# A minibinder interface on an Actinokineospora DUF7674 domain

A tryptophan on one of the target's helices is the landmark of this site, with a phenylalanine, a histidine and several acidic side chains nearby. The target is a DUF7674 domain-containing protein from Actinokineospora, and the binder is an 82-residue minibinder. All structures and binding outcomes here are computed, and none is measured.

Target sequence: MIEHAWLREISIDIGYVPSYMTEELPVPQAGEAAQHFIEVFDTLDRVAARKAFRLVEDAVRDGNEEEKNAAATGFLEAILHAWDEGFDLESIWPYVGPESREYCVAWNRFTGVFTPEWMCAVGQEPG

Starting binder: MIRRIFARLLQAIGSRSYRSPETRRAYRELIRAIRGRPRNPRQERLLQLLKEAVDDDDFDEAREALFERVIYNLYFMFGNVD

The binder's helix 3 lies against target Asp84, Trp107, Phe110 and Thr111. Its helix 4 runs from that tryptophan past target Glu77 and His81 toward Pro28 and Gly31, while its helix 1 reaches the target loop around Met21. Each mutant is built on, and compared with, the current lead, initially the starting binder. Replacements are always in the binder, and carry forward only when the lead changes.

## The face of binder helix 4

With leucine 66 to alanine and asparagine 73 to threonine, the binder is predicted to grip the target far worse. Ala66 no longer reaches target Phe110. Binder Asn73 hydrogen-bonds to target Glu77 and His81 and rests against Trp107, whereas threonine only grazes Glu77. Lost nonpolar cover and lost hydrogen bonds could both contribute.

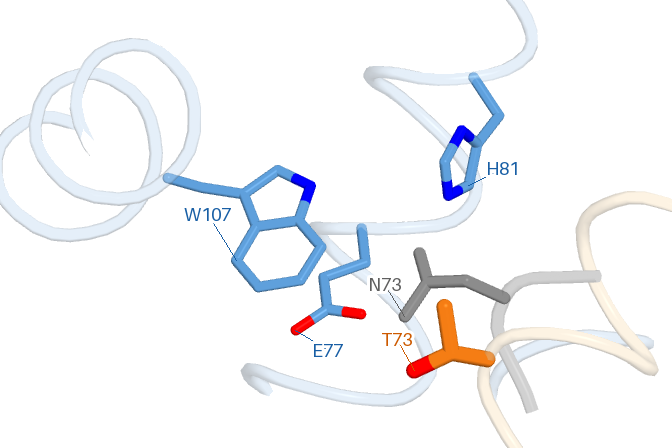
Asparagine 73 to threonine beside target Glu77, His81 and Trp107, with the old side chain gray, the new one orange and target residues blue. Here and below, any dashes link polar atoms that lie close in one sampled model; the discussion ignores those that don't recur across predictions.

Under alanine 7 to isoleucine and tyrosine 72 to aspartate, predicted affinity moves sharply downward. Binder Tyr72 covers target Val27 and Pro28, a nonpolar patch poorly suited to a short, charged aspartate, which makes no lasting contact. Ile7 makes none either, and binder Leu10 and Tyr75 come off target Met21.

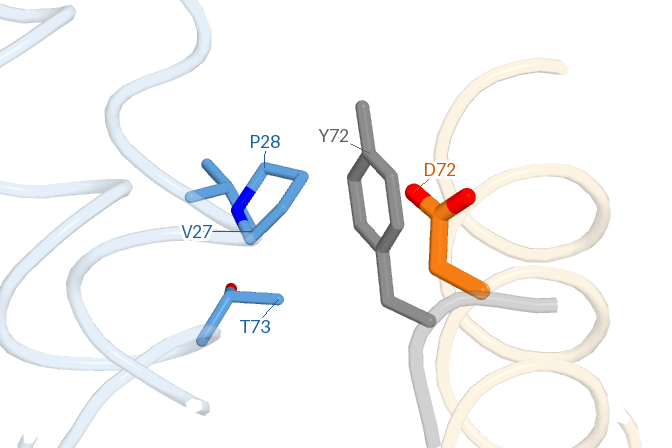
Tyrosine 72 to aspartate near target Val27, Pro28 and Thr73.

Arginine 45 to lysine with methionine 77 to phenylalanine probably leaves the binder holding on about as tightly, by prediction. Lysine lies against target Thr111 as arginine does. Phenylalanine keeps methionine's contact with target His81 and adds Asp84, which binder Asn40 stops leaning on. Neither replacement is kept.

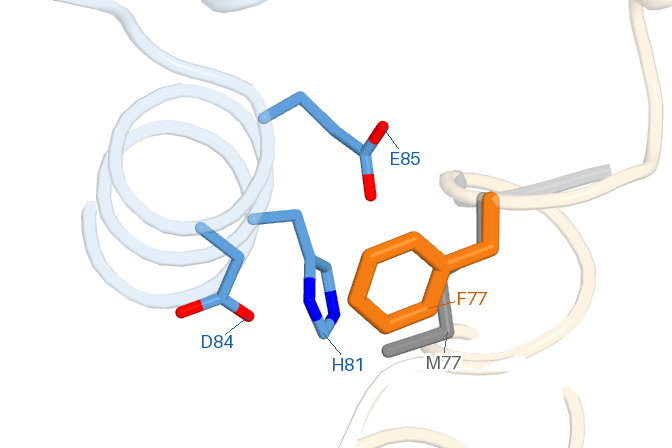
Methionine 77 to phenylalanine beside target His81, Asp84 and Glu85.

## Around target Asp84, Gly31 and Met21

I'd call arginine 42 to glutamine with tyrosine 72 to arginine a heavy loser for predicted binding. The mutant has no reliable modelled placement, so its contacts are unknown. In the lead, binder Arg42 forms a salt bridge with target Asp84 and hydrogen bonds to Asn108 and Thr111. Neutral glutamine cannot supply that salt bridge, though the replacement at 72 may matter too.

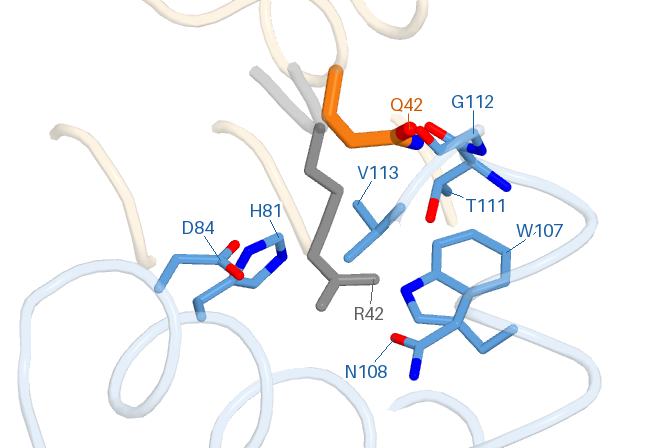
Arginine 42 to glutamine, laid onto the earlier design's pose, near target Asp84, Asn108 and Thr111.

Relative to the current lead, glycine 14 to tryptophan with phenylalanine 76 to tryptophan makes the modelled interaction weaker. Binder Trp14 settles against target Leu25. Binder Trp76 keeps phenylalanine's contacts with target Pro28, Gly31, Gly74 and Ala78, trading His81 for closer contact with Gln35. The contacts give no clear cause, but added bulk brings no benefit in this pairing.

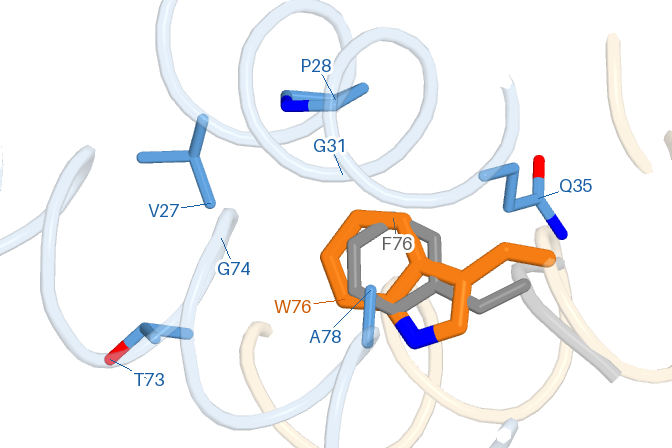
Phenylalanine 76 to tryptophan among target Pro28, Gly31, Gln35, Gly74 and Ala78.

Predicted affinity for the mutant with leucine 10 to asparagine and proline 41 to valine goes down steeply. Binder Leu10 rests on target Met21, while asparagine meets Leu25 instead. Valine, like proline, only brushes target Thr111 and Gly112. An amide is probably a poor partner for this greasy loop, although removing proline could also alter the start of binder helix 3.

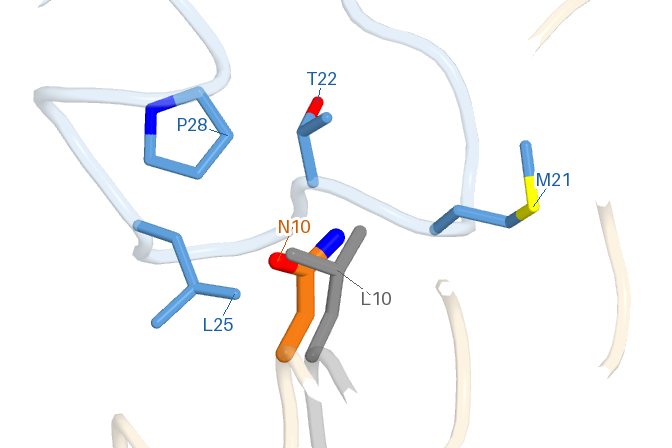
Leucine 10 to asparagine near target Met21, Thr22, Leu25 and Pro28.

With leucine 49 to lysine and phenylalanine 76 to glutamate, the binder is expected to grip worse. Lys49 still lies on target Phe110, but brings a charge to an aromatic surface. Glu76 retains target Gly31 and Ala78 while losing Pro28, Gly74 and His81. A carboxylate may also be unwelcome in an already acidic site.

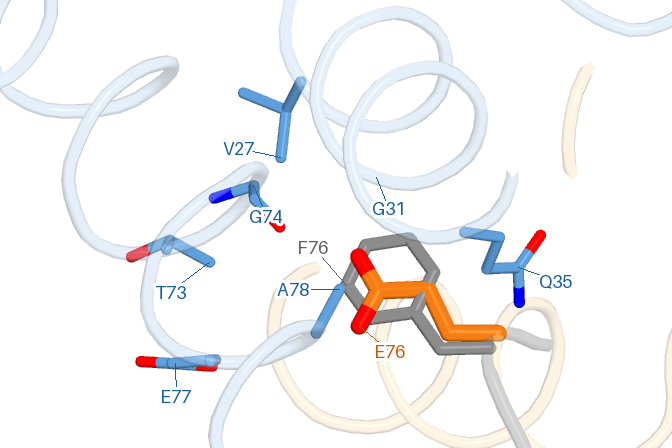
Phenylalanine 76 to glutamate near target Gly31, Gln35, Glu77 and Ala78.

Under phenylalanine 6 to methionine and tyrosine 75 to lysine, computed affinity moves downward. Binder Met6 makes fuller contact with target Met21. Lys75 turns tyrosine's hydrogen bond with target Glu32 into a salt bridge but gives up Thr22, and binder Phe76 leaves target Pro28. The new charge pair may not repay the loss of the ring's broad surface.

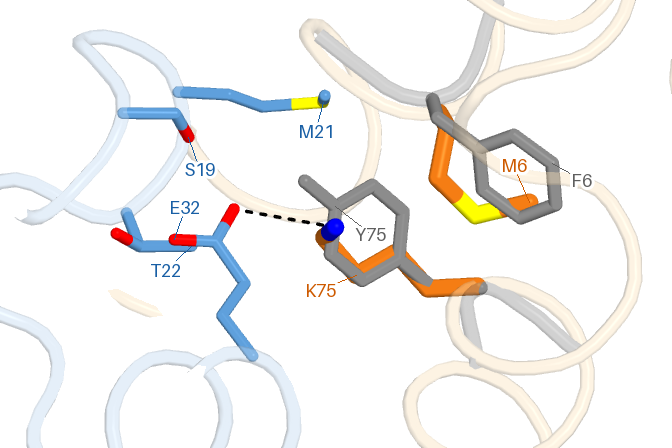
Tyrosine 75 to lysine and phenylalanine 6 to methionine near target Ser19, Met21, Thr22 and Glu32.

## The polar center and its nonpolar borders

Arginine 42 to lysine with asparagine 73 to serine probably leaves the binder far less tightly bound, according to the prediction. Lysine preserves the salt bridge to target Asp84 but not the hydrogen bonds to Asn108 and Thr111. Serine still bonds to target Glu77 but loses His81 and Trp107. Both replacements look conservative, yet each keeps only part of a network.

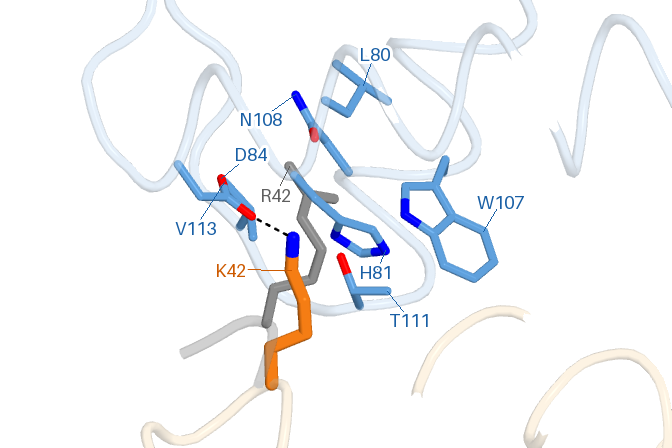
Arginine 42 to lysine among target His81, Asp84, Asn108, Thr111 and Val113.

I'd call asparagine 40 to methionine with tyrosine 72 to arginine a loser by a wide margin for modelled binding. Met40 touches target Asp84 but cannot keep asparagine's hydrogen bond to Glu85. Arg72 still covers target Val27 and Pro28 and adds a hydrogen bond to Thr73, while binder Leu10 leaves target Met21. A flexible, charged chain may be a poor substitute for a flat ring here, even when it reaches the same residues.

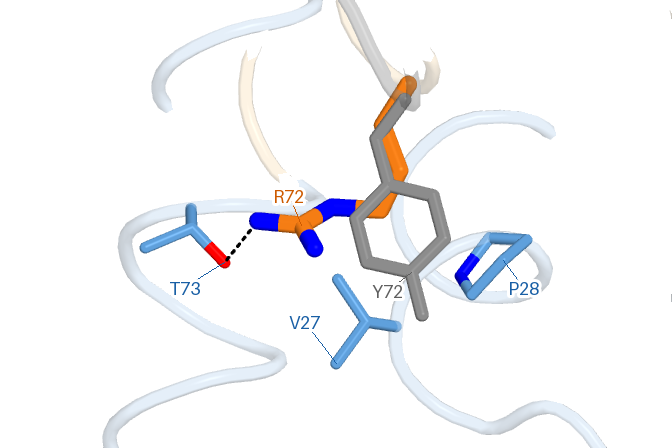
Tyrosine 72 to arginine beside target Val27, Pro28 and Thr73.

Relative to the current lead, leucine 10 to serine with proline 41 to isoleucine makes the predicted interaction much weaker. Serine loses target Met21 and only skims Leu25, while Ile41 stays at the fringe of target Thr111 and Gly112. This echoes the earlier mutant at these positions. Both pair a polar residue at 10 with loss of the proline, so the causes remain entangled.

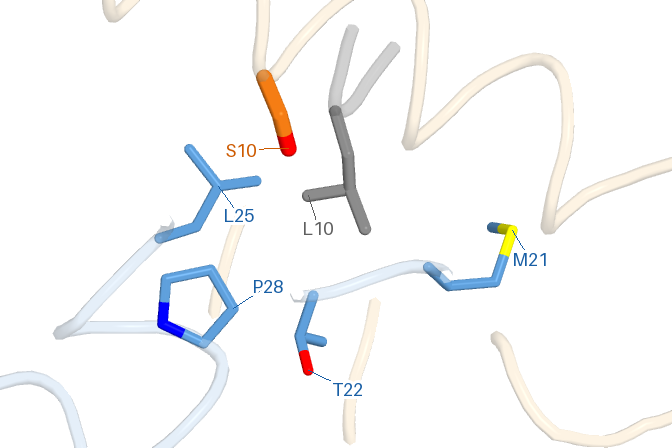
Leucine 10 to serine near target Met21, Thr22, Leu25 and Pro28.

Predicted affinity for the mutant with arginine 39 to methionine and arginine 69 to isoleucine goes down. Binder position 39 has no stable contact before or after. Binder Arg69 pairs with target Glu77, hydrogen-bonds to Tyr103 and lies on Trp107; isoleucine does none of this. The binder also docks differently, suggesting that Arg69 may help set its orientation.

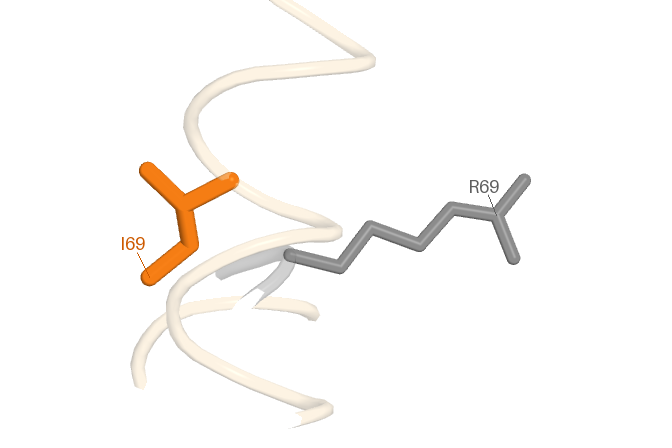
Arginine 69 to isoleucine, with the old binder laid onto the new pose and no target residue near enough to draw.

## The recess by target Gly31 and the neighboring loop

With phenylalanine 6 to tyrosine and phenylalanine 76 to histidine, the binder grips worse in the prediction. Either ring at binder position 6 only grazes target Met21. His76 keeps target Pro28, Gly31 and Ala78, along with the hydrogen bond from its own backbone to Gln35, but loses Gly74 and His81. It seems to surrender surface without gaining a hydrogen bond in return.

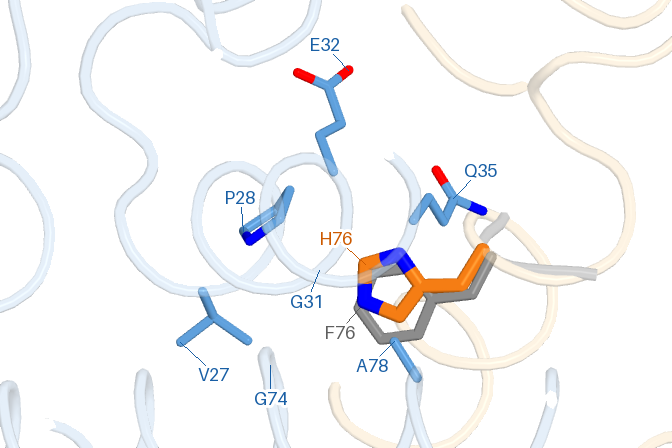
Phenylalanine 76 to histidine near target Pro28, Gly31, Gln35, Gly74 and Ala78.

Under glycine 14 to lysine and phenylalanine 76 to asparagine, predicted affinity moves upward. Where glycine hardly reaches target Leu25, lysine lies along it and hydrogen-bonds to the backbone of Glu23. Asn76 gives up much of the ring's contact but keeps target Ala78, and adds hydrogen bonds to the Gly31 backbone and to Gln35. Tryptophan, glutamate and histidine add no such bonds, so a small, well-placed amide may suit this recess. The credit cannot be divided between the replacements, and both enter the current lead.

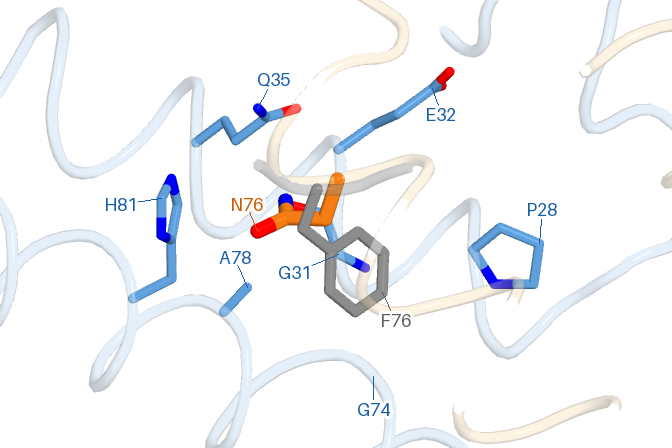
Phenylalanine 76 to asparagine among target Gly31, Gln35 and Ala78.

## Binder helix 3 and the surroundings of target Trp107

Arginine 42 to lysine with leucine 49 to methionine is predicted to leave the binder holding much less tightly. Met49 keeps leucine's contact with target Phe110. Lys42 again retains the salt bridge to target Asp84 and loses the bonds to Asn108 and Thr111, while binder Leu46 comes off target Trp107. The repeat suggests that charge alone is insufficient: arginine's branched tip can donate hydrogen bonds over a wider span.

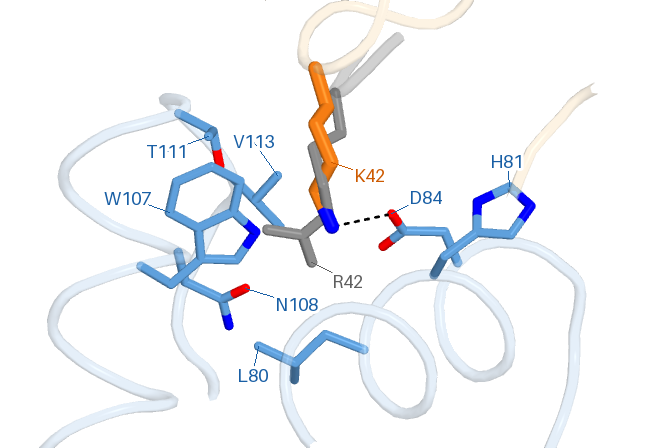
Arginine 42 to lysine near target Asp84, Trp107, Asn108 and Thr111.

I'd call arginine 8 to isoleucine with arginine 45 to lysine a winner for predicted binding. Binder position 8 has no lasting target contact in either form, and Lys45 rests on target Thr111 just as arginine does. The contacts do not explain the gain. Lys45 appeared earlier in a neutral mutant, but with another partner and another lead, so neither replacement is isolated. Both join the current lead.

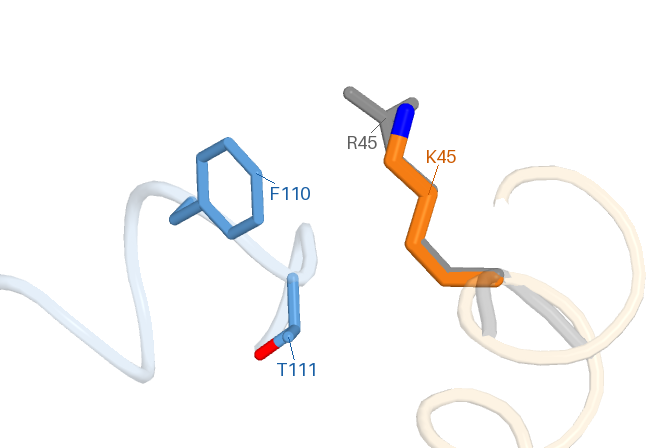
Arginine 45 to lysine beside target Phe110 and Thr111.

Relative to the current lead, lysine 14 to leucine with arginine 42 to tyrosine makes the computed interaction far weaker. Leu14 keeps target Leu25 but cannot bond to the Glu23 backbone. Tyr42 retains contact with target Thr111 and Val113, without the salt bridge or hydrogen bonds, and binder Asn76 loses its bond to target Gly31. Nonpolar contact apparently cannot make up for these polar links.

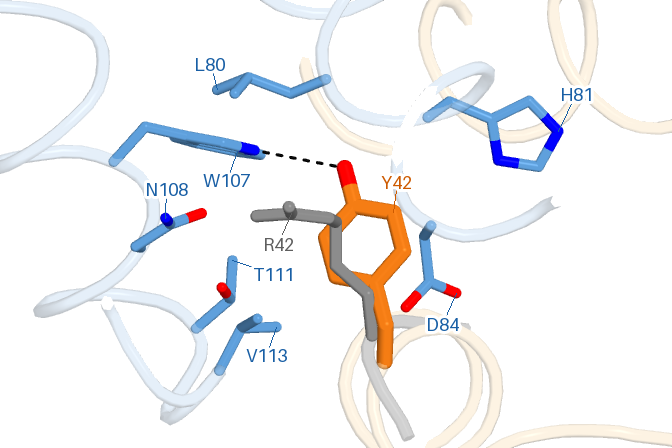
Arginine 42 to tyrosine near target Asp84, Asn108, Thr111 and Val113.

Predicted affinity for the mutant with leucine 46 to asparagine and methionine 77 to phenylalanine goes down sharply. Binder Leu46 sits on target Trp107, which asparagine scarcely reaches. Phe77 keeps target His81, but binder hydrogen bonds to target Ser19, Gly31 and Glu85 disappear as others form. Since Phe77 was tolerated in an earlier pairing, uncovering the tryptophan is the likelier cause, though unproven.

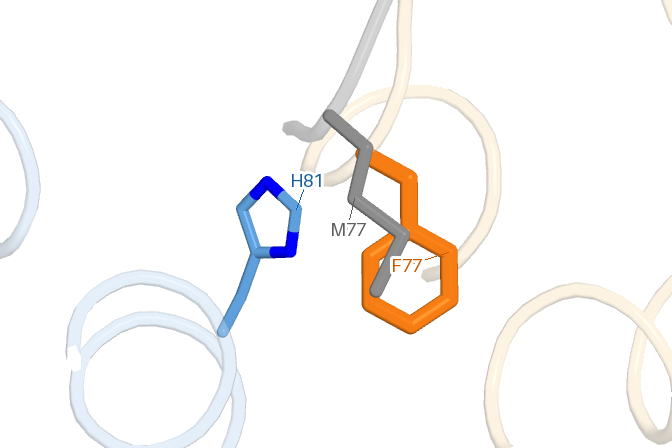
Methionine 77 to phenylalanine beside target His81.

With lysine 14 to arginine and asparagine 73 to tryptophan, the binder is modelled to grip worse. Arg14 keeps lysine's contacts and adds target Glu24 and a bond to the Met21 backbone. Binder Trp73 lies against target Trp107 and Phe110 but loses the hydrogen bond to Glu77. Binder Arg69 also loses target Glu77, Tyr103 and Trp107, plausibly because the large ring displaces it.

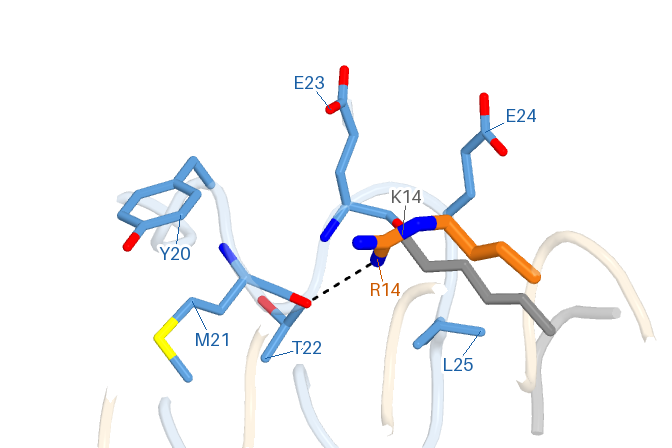
Lysine 14 to arginine along target Met21, Glu23, Glu24 and Leu25.

## What the target asks of a binder

The best design carries arginine 8 to isoleucine, glycine 14 to lysine, arginine 45 to lysine and phenylalanine 76 to asparagine. It is predicted to bind far better than the start, with a confidently modelled interface.

Final binder: MIRRIFAILLQAIKSRSYRSPETRRAYRELIRAIRGRPRNPRQEKLLQLLKEAVDDDDFDEAREALFERVIYNLYNMFGNVD

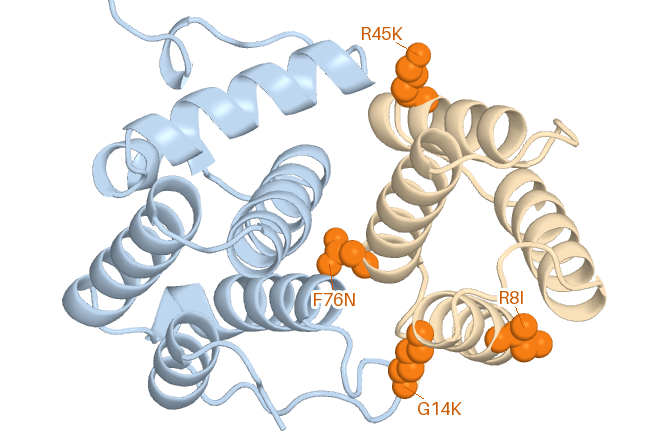
The whole final complex, with the target pale blue, the binder pale orange and side chains that differ from the start as orange spheres.

Every mutant changes two positions, so individual preferences are inferences. At the polar center, the predictions favor binder Arg42 linking target Asp84, Asn108 and Thr111, and binder Arg69 and Asn73 meeting target Glu77 and Trp107. Around these they favor nonpolar cover: binder Leu46 on target Trp107, Leu49 and probably Leu66 toward target Phe110, Tyr72 on target Val27 and Pro28, and Leu10 on target Met21 and Leu25. Binder Tyr75 offers both a ring for that loop and a hydrogen bond to target Glu32.

The predictions also favor binder Lys14 and Asn76 together, each reaching target backbone, and Ile8 with Lys45 for reasons that remain unclear. They argue against replacing binder Arg42, even with lysine, against shrinking or enlarging Asn73, and against putting polar or charged side chains on the nonpolar patches. At binder position 76, they favor a compact hydrogen-bonding amide over a larger ring or an acid.